# Side-chain replacements in a minibinder against an SCP2 domain protein

The target was an SCP2 sterol-binding domain-containing protein from Hyphomicrobiales.

Target sequence: MLEALPDIINHREGLVRRGQYVSLRFLVEIGEHAFLIDIDKGRVASVQKGPFVMPSWTFALRAASDSWARFFEAVPAPGYHDLFALLKSRHLKIEGNLHPFMANLRYFKEIFSAVREEVNT

Starting binder: NDLNMSLKEAASVRRGMANLILNADKEDTEDALDNPILLQIFVQDSSGIKFDAEKEPELFKEFKKLFKEALEEAEERLSQ

Predicted starting complex, target first:
């Protein structure tokens, strides 16, 4: 799912442009699995699946596998439909240097919406 | 107010919140009014101030008020 991010995101020129000032690495934890996602000027440069040796990232989005599965349903239930709904219910933890995430919120939320679209095609 | 901040500090925090709101969807930022964890993130990101909304409900109430003011400021900017 997340390993396909370059193919999902990088052809969406409007989305890439929205993230043109975003160059960072962030972590997504799905239960016991973790993914390091490198963004270079809005393009997904790479996705690395754990385990890692001495990893680093700017910020992390962490939730259980079940929470992400419900979030990625085509029509998610209330409480699972949005990252902030997951945050409110404490299913999602957001950690680290959150400024780049909060300053580019539309970009990051659109990435997850694109994944939802793709996995439900 | 219960925030124990000068008027100058409060205005600075409100302006920082408004700047963050301008970079997000209105729907997402209005969620902070009913999402204590999200409000904590906005406050920390805009000001560096950390608080626990569940343990400090009076601070949550005052930051919520300040965030409402920031939403109004951001909405005025978007309408121009």
């Amino acid at each position: 799912m997340l390993e396909a991010l370059p193919d999902i995101i990088n052809h969406r020129e409007g989305l890439v442009r929205r993230g043109q000032y975003v160059s960072l690495r962030f972590l997504v934890e799905i239960g016991e699995h973790a993914f390091l996602i490198d963004i270079d000027k809005g393009r997904v440069a790479s996705v690395q699946k754990g385990p890692f040796v001495m990893p680093s990232w700017t910020f992390a989005l962490r939730a259980a596998s079940d929470s992400w599965a419900r979030f990625f349903e085509a029509v998610p239930a209330p409480g699972y439909h949005d990252l902030f709904a997951l945050l409110k219910s404490r299913h999602l933890k957001i950690e680290g240097n959150l400024h780049p995430f909060m300053a580019n919120l539309r970009y990051f939320k659109e990435i997850f919406s694109a994944v939802r679209e793709e996995v439900n095609t | 107010n219960d925030l124990n901040m000068s008027l100058k500090e409060a205005a600075s925090v409100r302006r920082g919140m408004a700047n963050l709101i301008l970079n997000a969807d209105k729907e997402d930022t209005e969620d902070a009014l009913d999402n204590p964890i999200l409000l904590q993130i906005f406050v920390q990101d805009s000001s560096g101030i950390k608080f626990d909304a569940e343990k400090e409900p009076e601070l949550f109430k005052e930051f919520k008020k300040l965030f409402k003011e920031a939403l109004e400021e951001a909405e005025e900017r978007l309408s121009q």

All structures and binding effects here were computed with a model, not measured.

## Mutant 1: N23T and A24M

Predicted binding for N23T with A24M was better than for the start, so this became the running best. In a binder loop, Ala24 had touched target Leu105, whereas Met24 lay against target Met102, a plausible partner for a long, flexible nonpolar chain. Binder position 23 only grazed the target before and after. Neither replacement was tested alone.

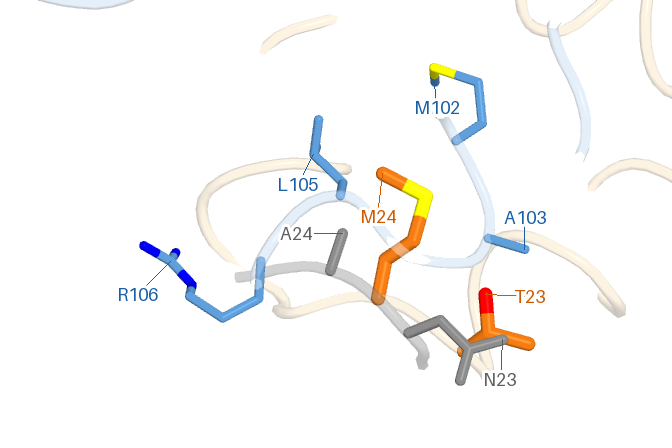
A24M and N23T (old side chains gray, new ones orange) with target Met102, Ala103, Leu105 and Arg106 (blue). Dashes in these pictures mark polar contacts in a single prediction; some don't hold up in repeat predictions, and the text doesn't count them.

## Mutant 2: D28E and I37E

Following D28E and I37E, the target was expected to be bound far more weakly than by the running best. Binder Asp28 had paired with target Arg106 and Lys109, and binder Ile37 had rested on target Leu87 and Arg90. The mutant could not be placed reliably. Putting a charge beside that leucine may have been costly.

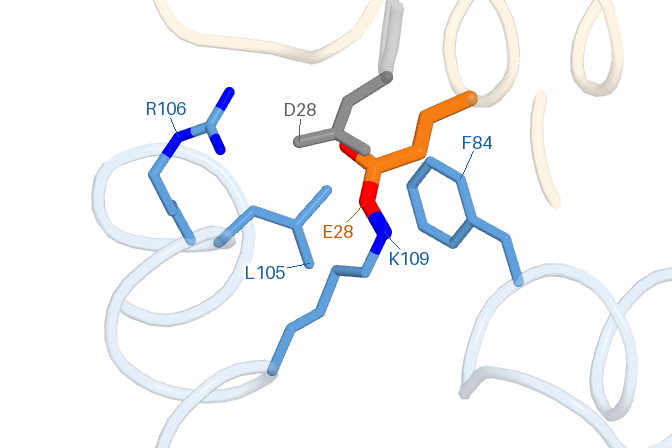
D28E with target Phe84, Leu105, Arg106 and Lys109.

## Mutant 3: D28P

Relative to the running best, D28P was predicted to bind far worse. No dependable binding geometry emerged. Proline removed the carboxylate behind both salt bridges and, lacking a backbone NH, may also have distorted the binder's second helix.

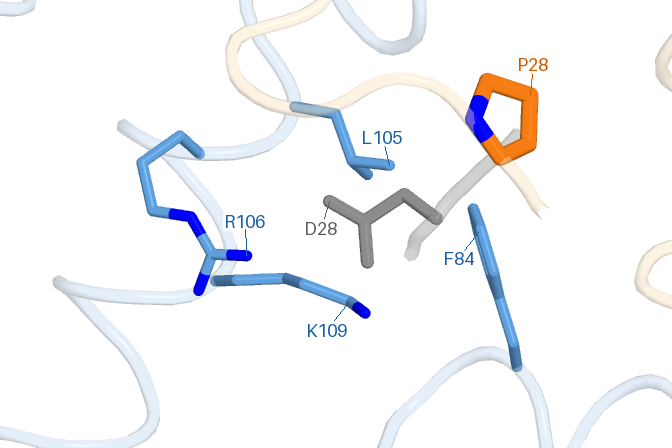
D28P laid onto the earlier design's pose, with target Phe84, Leu105, Arg106 and Lys109.

## Mutant 4: N35Q and I41V

Modelled binding for N35Q with I41V fell far below that of the running best. Binder Asn35 had hydrogen-bonded to the backbone of target Phe84, while binder Ile41 had nestled against target Leu87, Leu98 and Met102. The mutant's placement was uncertain, but a longer amide and a shorter hydrophobe could each have spoiled a close fit.

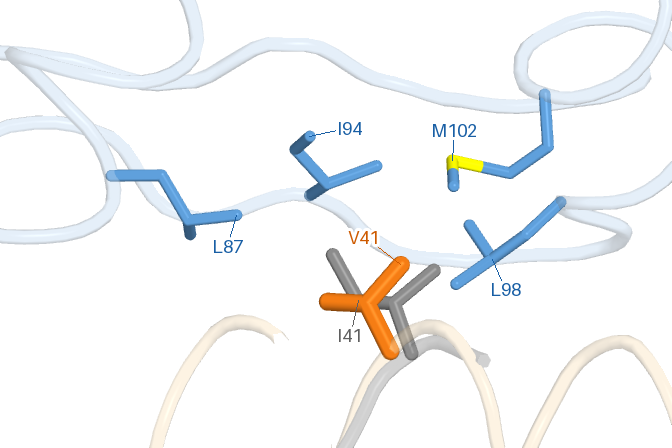
I41V with target Leu87, Ile94, Leu98 and Met102.

## Mutant 5: L38E and Q44M

With L38E and Q44M, the predicted hold on the target was far weaker than the running best's. Binder Leu38 had leaned on target Phe84, whereas binder Gln44 had only brushed target Gly96. A carboxylate facing the aromatic ring seemed the likelier problem, though there was no trustworthy complex to inspect.

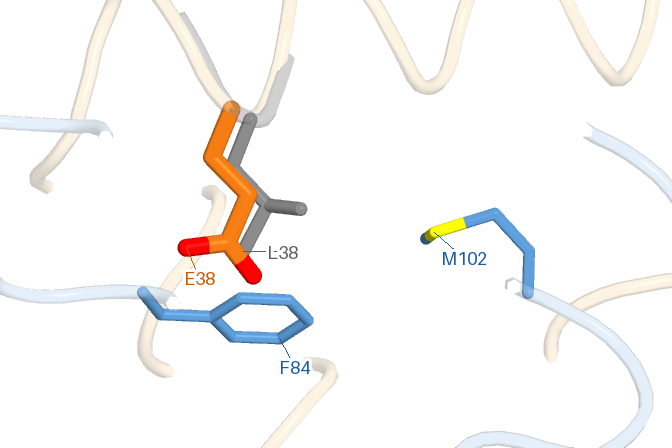
L38E laid onto the earlier design's pose, with target Phe84 and Met102.

## Mutant 6: D45A

D45A was predicted to bind far better than the running best and was carried forward. In the binder's third helix, Asp45 had hydrogen-bonded to target His99. Ala45 instead tucked against target Leu98 and Met102, and binder Gln44 gained a hydrogen bond to the backbone of target Gly96. Holding a charge against this greasy patch had probably cost more than the old hydrogen bond repaid.

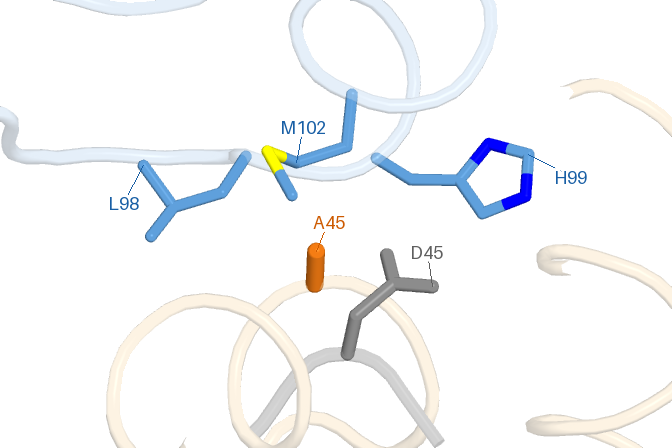
D45A with target Leu98, His99 and Met102.

## Mutant 7: D28E and D31E

Computed binding for D28E with D31E about equalled that of the running best, which stayed unchanged. Binder Glu28 and Glu31 preserved the salt bridges to target Lys109 and Lys88, respectively, so both sites apparently tolerated a longer acid. This pointed to I37E as the trouble in mutant 2, although the background differed.

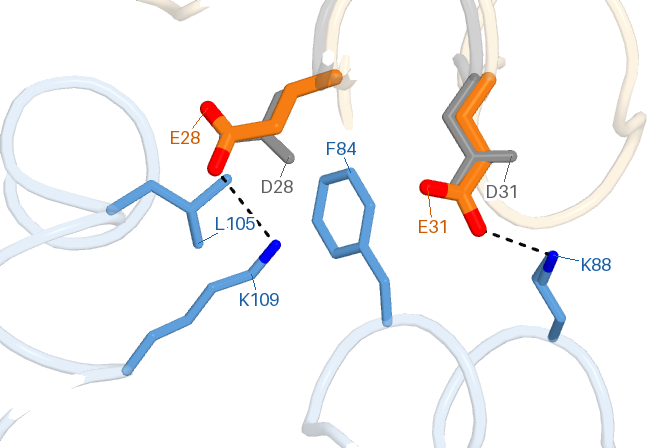
D28E and D31E with target Phe84, Lys88, Leu105 and Lys109.

## Mutant 8: D28I and I41S

After D28I and I41S, the target was expected to be held far less well than by the running best. Binder Ile28 still touched target Phe84 and Leu105 but could not pair with Lys109. Binder Ser41 retained target Ile94 while losing Leu87 and Met102. The missing charge pair and thinner hydrophobic cover may both have mattered.

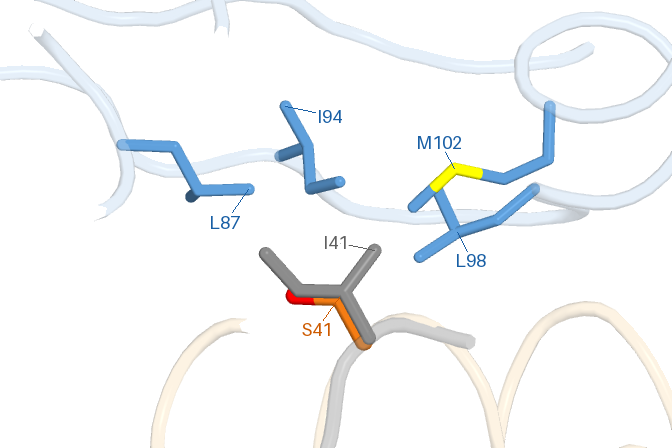
I41S with target Leu87, Ile94, Leu98 and Met102.

## Mutant 9: D28F and I41W

Against the running best, D28F with I41W bound far worse in the prediction. The binder shifted, its Phe28 meeting target Met102 and its Trp41 meeting target Leu98, His99 and Met102. The salt bridges to target Lys109 and Arg106 disappeared. The large rings probably did not fit the original arrangement.

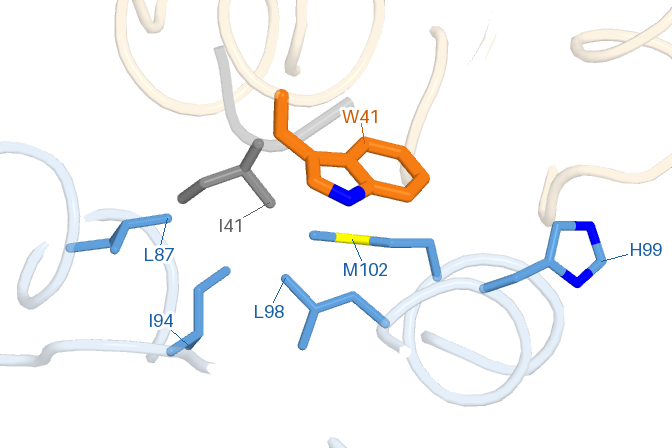
I41W with target Leu87, Ile94, Leu98, His99 and Met102.

## Mutant 10: M24W and D31W

Predicted affinity for M24W with D31W roughly matched the running best's, and neither was kept. Binder Trp24 reached target Phe84, Met102 and Leu105, and binder Trp31 spread over target His81, Phe84, Ala85 and Lys88. Losing the salt bridge to target Lys88 and the hydrogen bond to target Gly96 perhaps cancelled the extra packing.

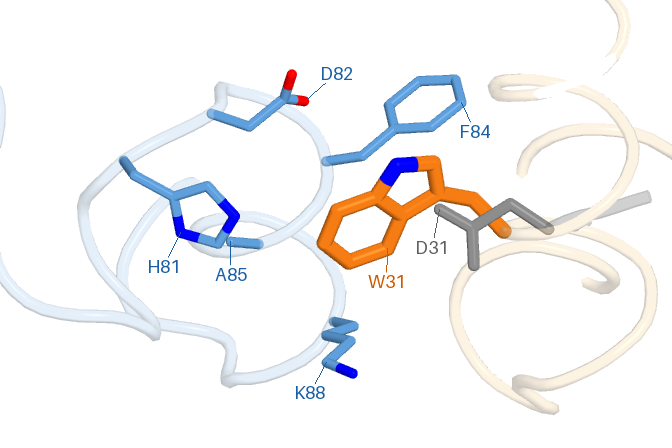
D31W with target His81, Asp82, Phe84, Ala85 and Lys88.

## Mutant 11: N35Q and A45H

Following N35Q and A45H, the target was modelled as bound far more weakly than by the running best. Binder Asn35 had touched target Lys88, and binder Ala45 had fitted against target Leu98 and Met102. No convincing complex remained. Histidine may have crowded the alanine's site, but N35Q, also present in mutant 4, could have contributed.

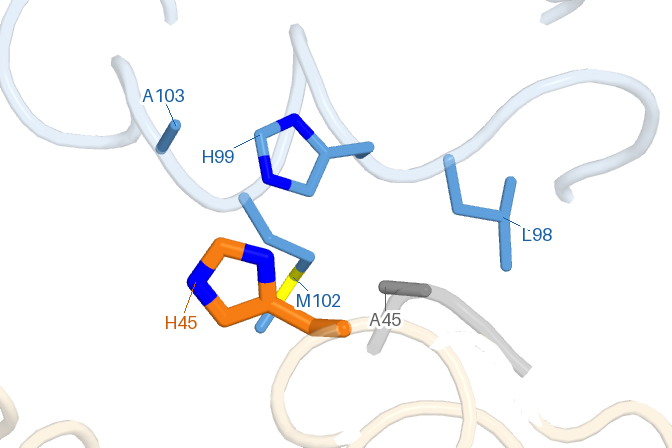
A45H with target Leu98, His99, Met102 and Ala103.

## Mutant 12: D31T and I41E

Compared with the running best, D31T with I41E was predicted to bind worse. Binder Thr31 touched target Lys88 without the former salt bridge. Binder Glu41 met target Ile94 and Leu98 but gave up Leu87 and Met102, and a charge probably suited those nonpolar neighbours poorly.

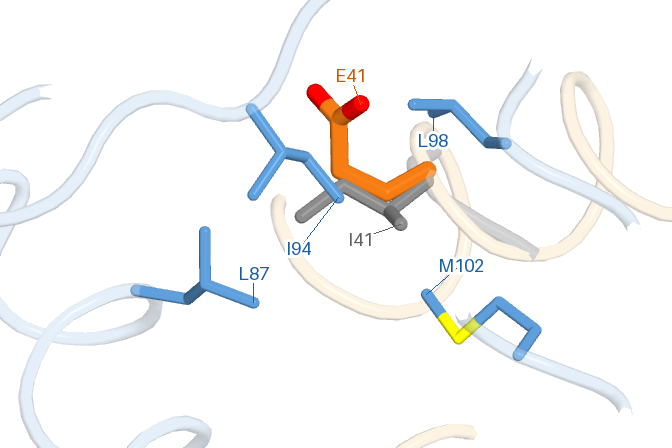
I41E with target Leu87, Ile94, Leu98 and Met102.

## Mutant 13: M24L and A45L

Expected binding for M24L with A45L was far poorer than for the running best. Both original binder residues had contacted target Met102, and the mutant had no reliable position on the target. Both replacements stayed hydrophobic, which suggested a problem of shape, perhaps too much bulk at binder position 45.

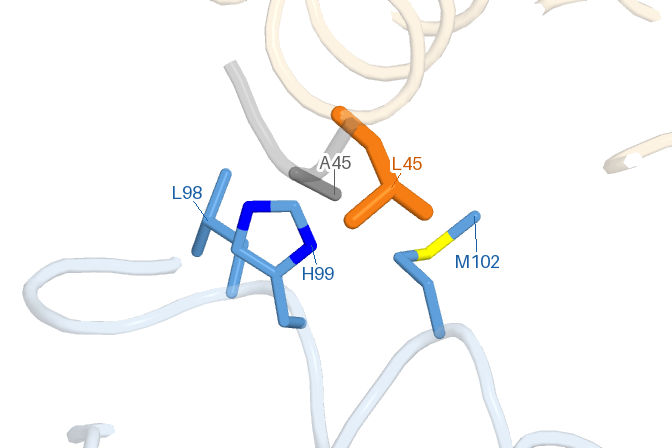
A45L with target Leu98, His99 and Met102.

## Mutant 14: D28I and N35Y

With D28I and N35Y, the target was predicted to be bound less well than by the running best. Binder Tyr35 lay against target Lys88, as asparagine had. Binder Ile28 again kept its nonpolar contacts but lost the salt bridge to target Lys109, a plausible cause that no mutant isolated.

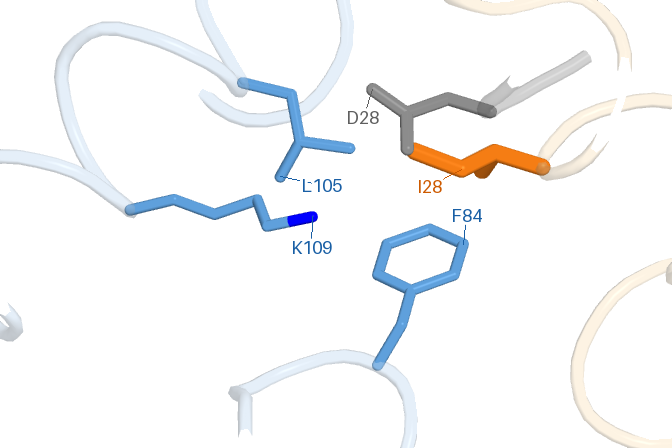
D28I with target Phe84, Leu105 and Lys109.

## Mutant 15: A45R

Relative to the running best, A45R was computed to bind far worse. A long, charged side chain replaced the methyl group beside target Leu98 and Met102, and no credible binding mode was found. Together with the histidine and leucine mutants, this suggested that the site had little room.

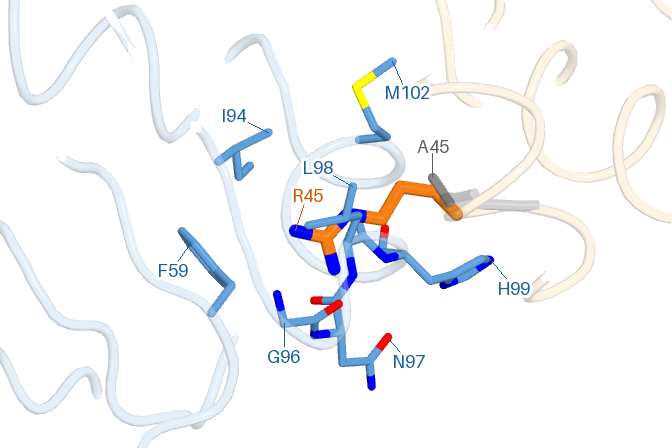
A45R laid onto the earlier design's pose, with target residues including Ile94, Leu98, His99 and Met102.

## Mutant 16: A32I and F60L

Predicted binding for A32I with F60L was better than for the running best, and both were kept. In the binder's second helix, Ala32 had made no consistent target contact, whereas Ile32 reached target Phe84, plausibly covering more of the ring. Binder Leu20 also gained contact with target His99. Position 60, in the binder's fourth helix, had no lasting target contact in either form, so any contribution from it went unexplained.

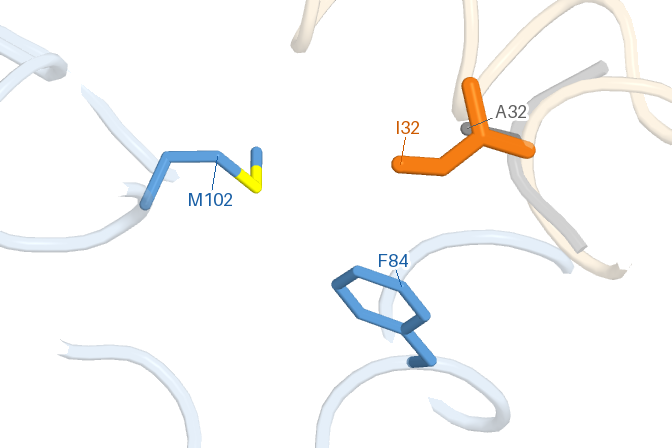
A32I with target Phe84 and Met102.

## The design with N23T, A24M, A32I, D45A and F60L

Mutant 16 was the best overall, with a confidently modelled interface and far better predicted binding than the start.

Final binder: NDLNMSLKEAASVRRGMANLILTMDKEDTEDILDNPILLQIFVQASSGIKFDAEKEPELLKEFKKLFKEALEEAEERLSQ

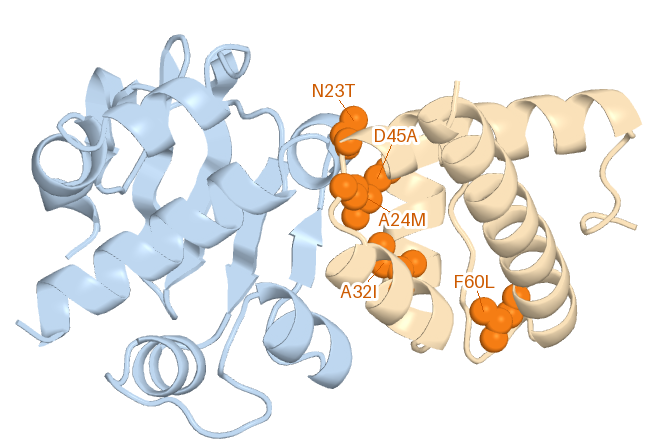
The whole final complex, with the target pale blue, the binder pale orange and side chains that differ from the start as orange spheres.

## What this target wanted from a binder

The predictions favored nonpolar cover for target Phe84, Leu87, Ile94, Leu98 and Met102, supplied by binder Leu20, Met24, Ile32, Leu38, Ile41, Phe42 and Ala45. The clearest preference was for a small, uncharged side chain at binder position 45. At position 41, isoleucine appeared best, though every alternative came with a second replacement.

Around that core, the favored design paired binder Asp25, Asp28, Asp31 and Glu54 with target Arg106, Lys109, Lys88 and Arg90, respectively, while binder Gln44 hydrogen-bonded to the target backbone. Binder position 28 seemed to need an acid, whereas 24 and 31 together accepted tryptophan without predicted gain.

On the binder, the predictions argued against bulk at 45 and proline at 28. On evidence from paired replacements only, they also disfavored acids at 37, 38 or 41 and glutamine at 35.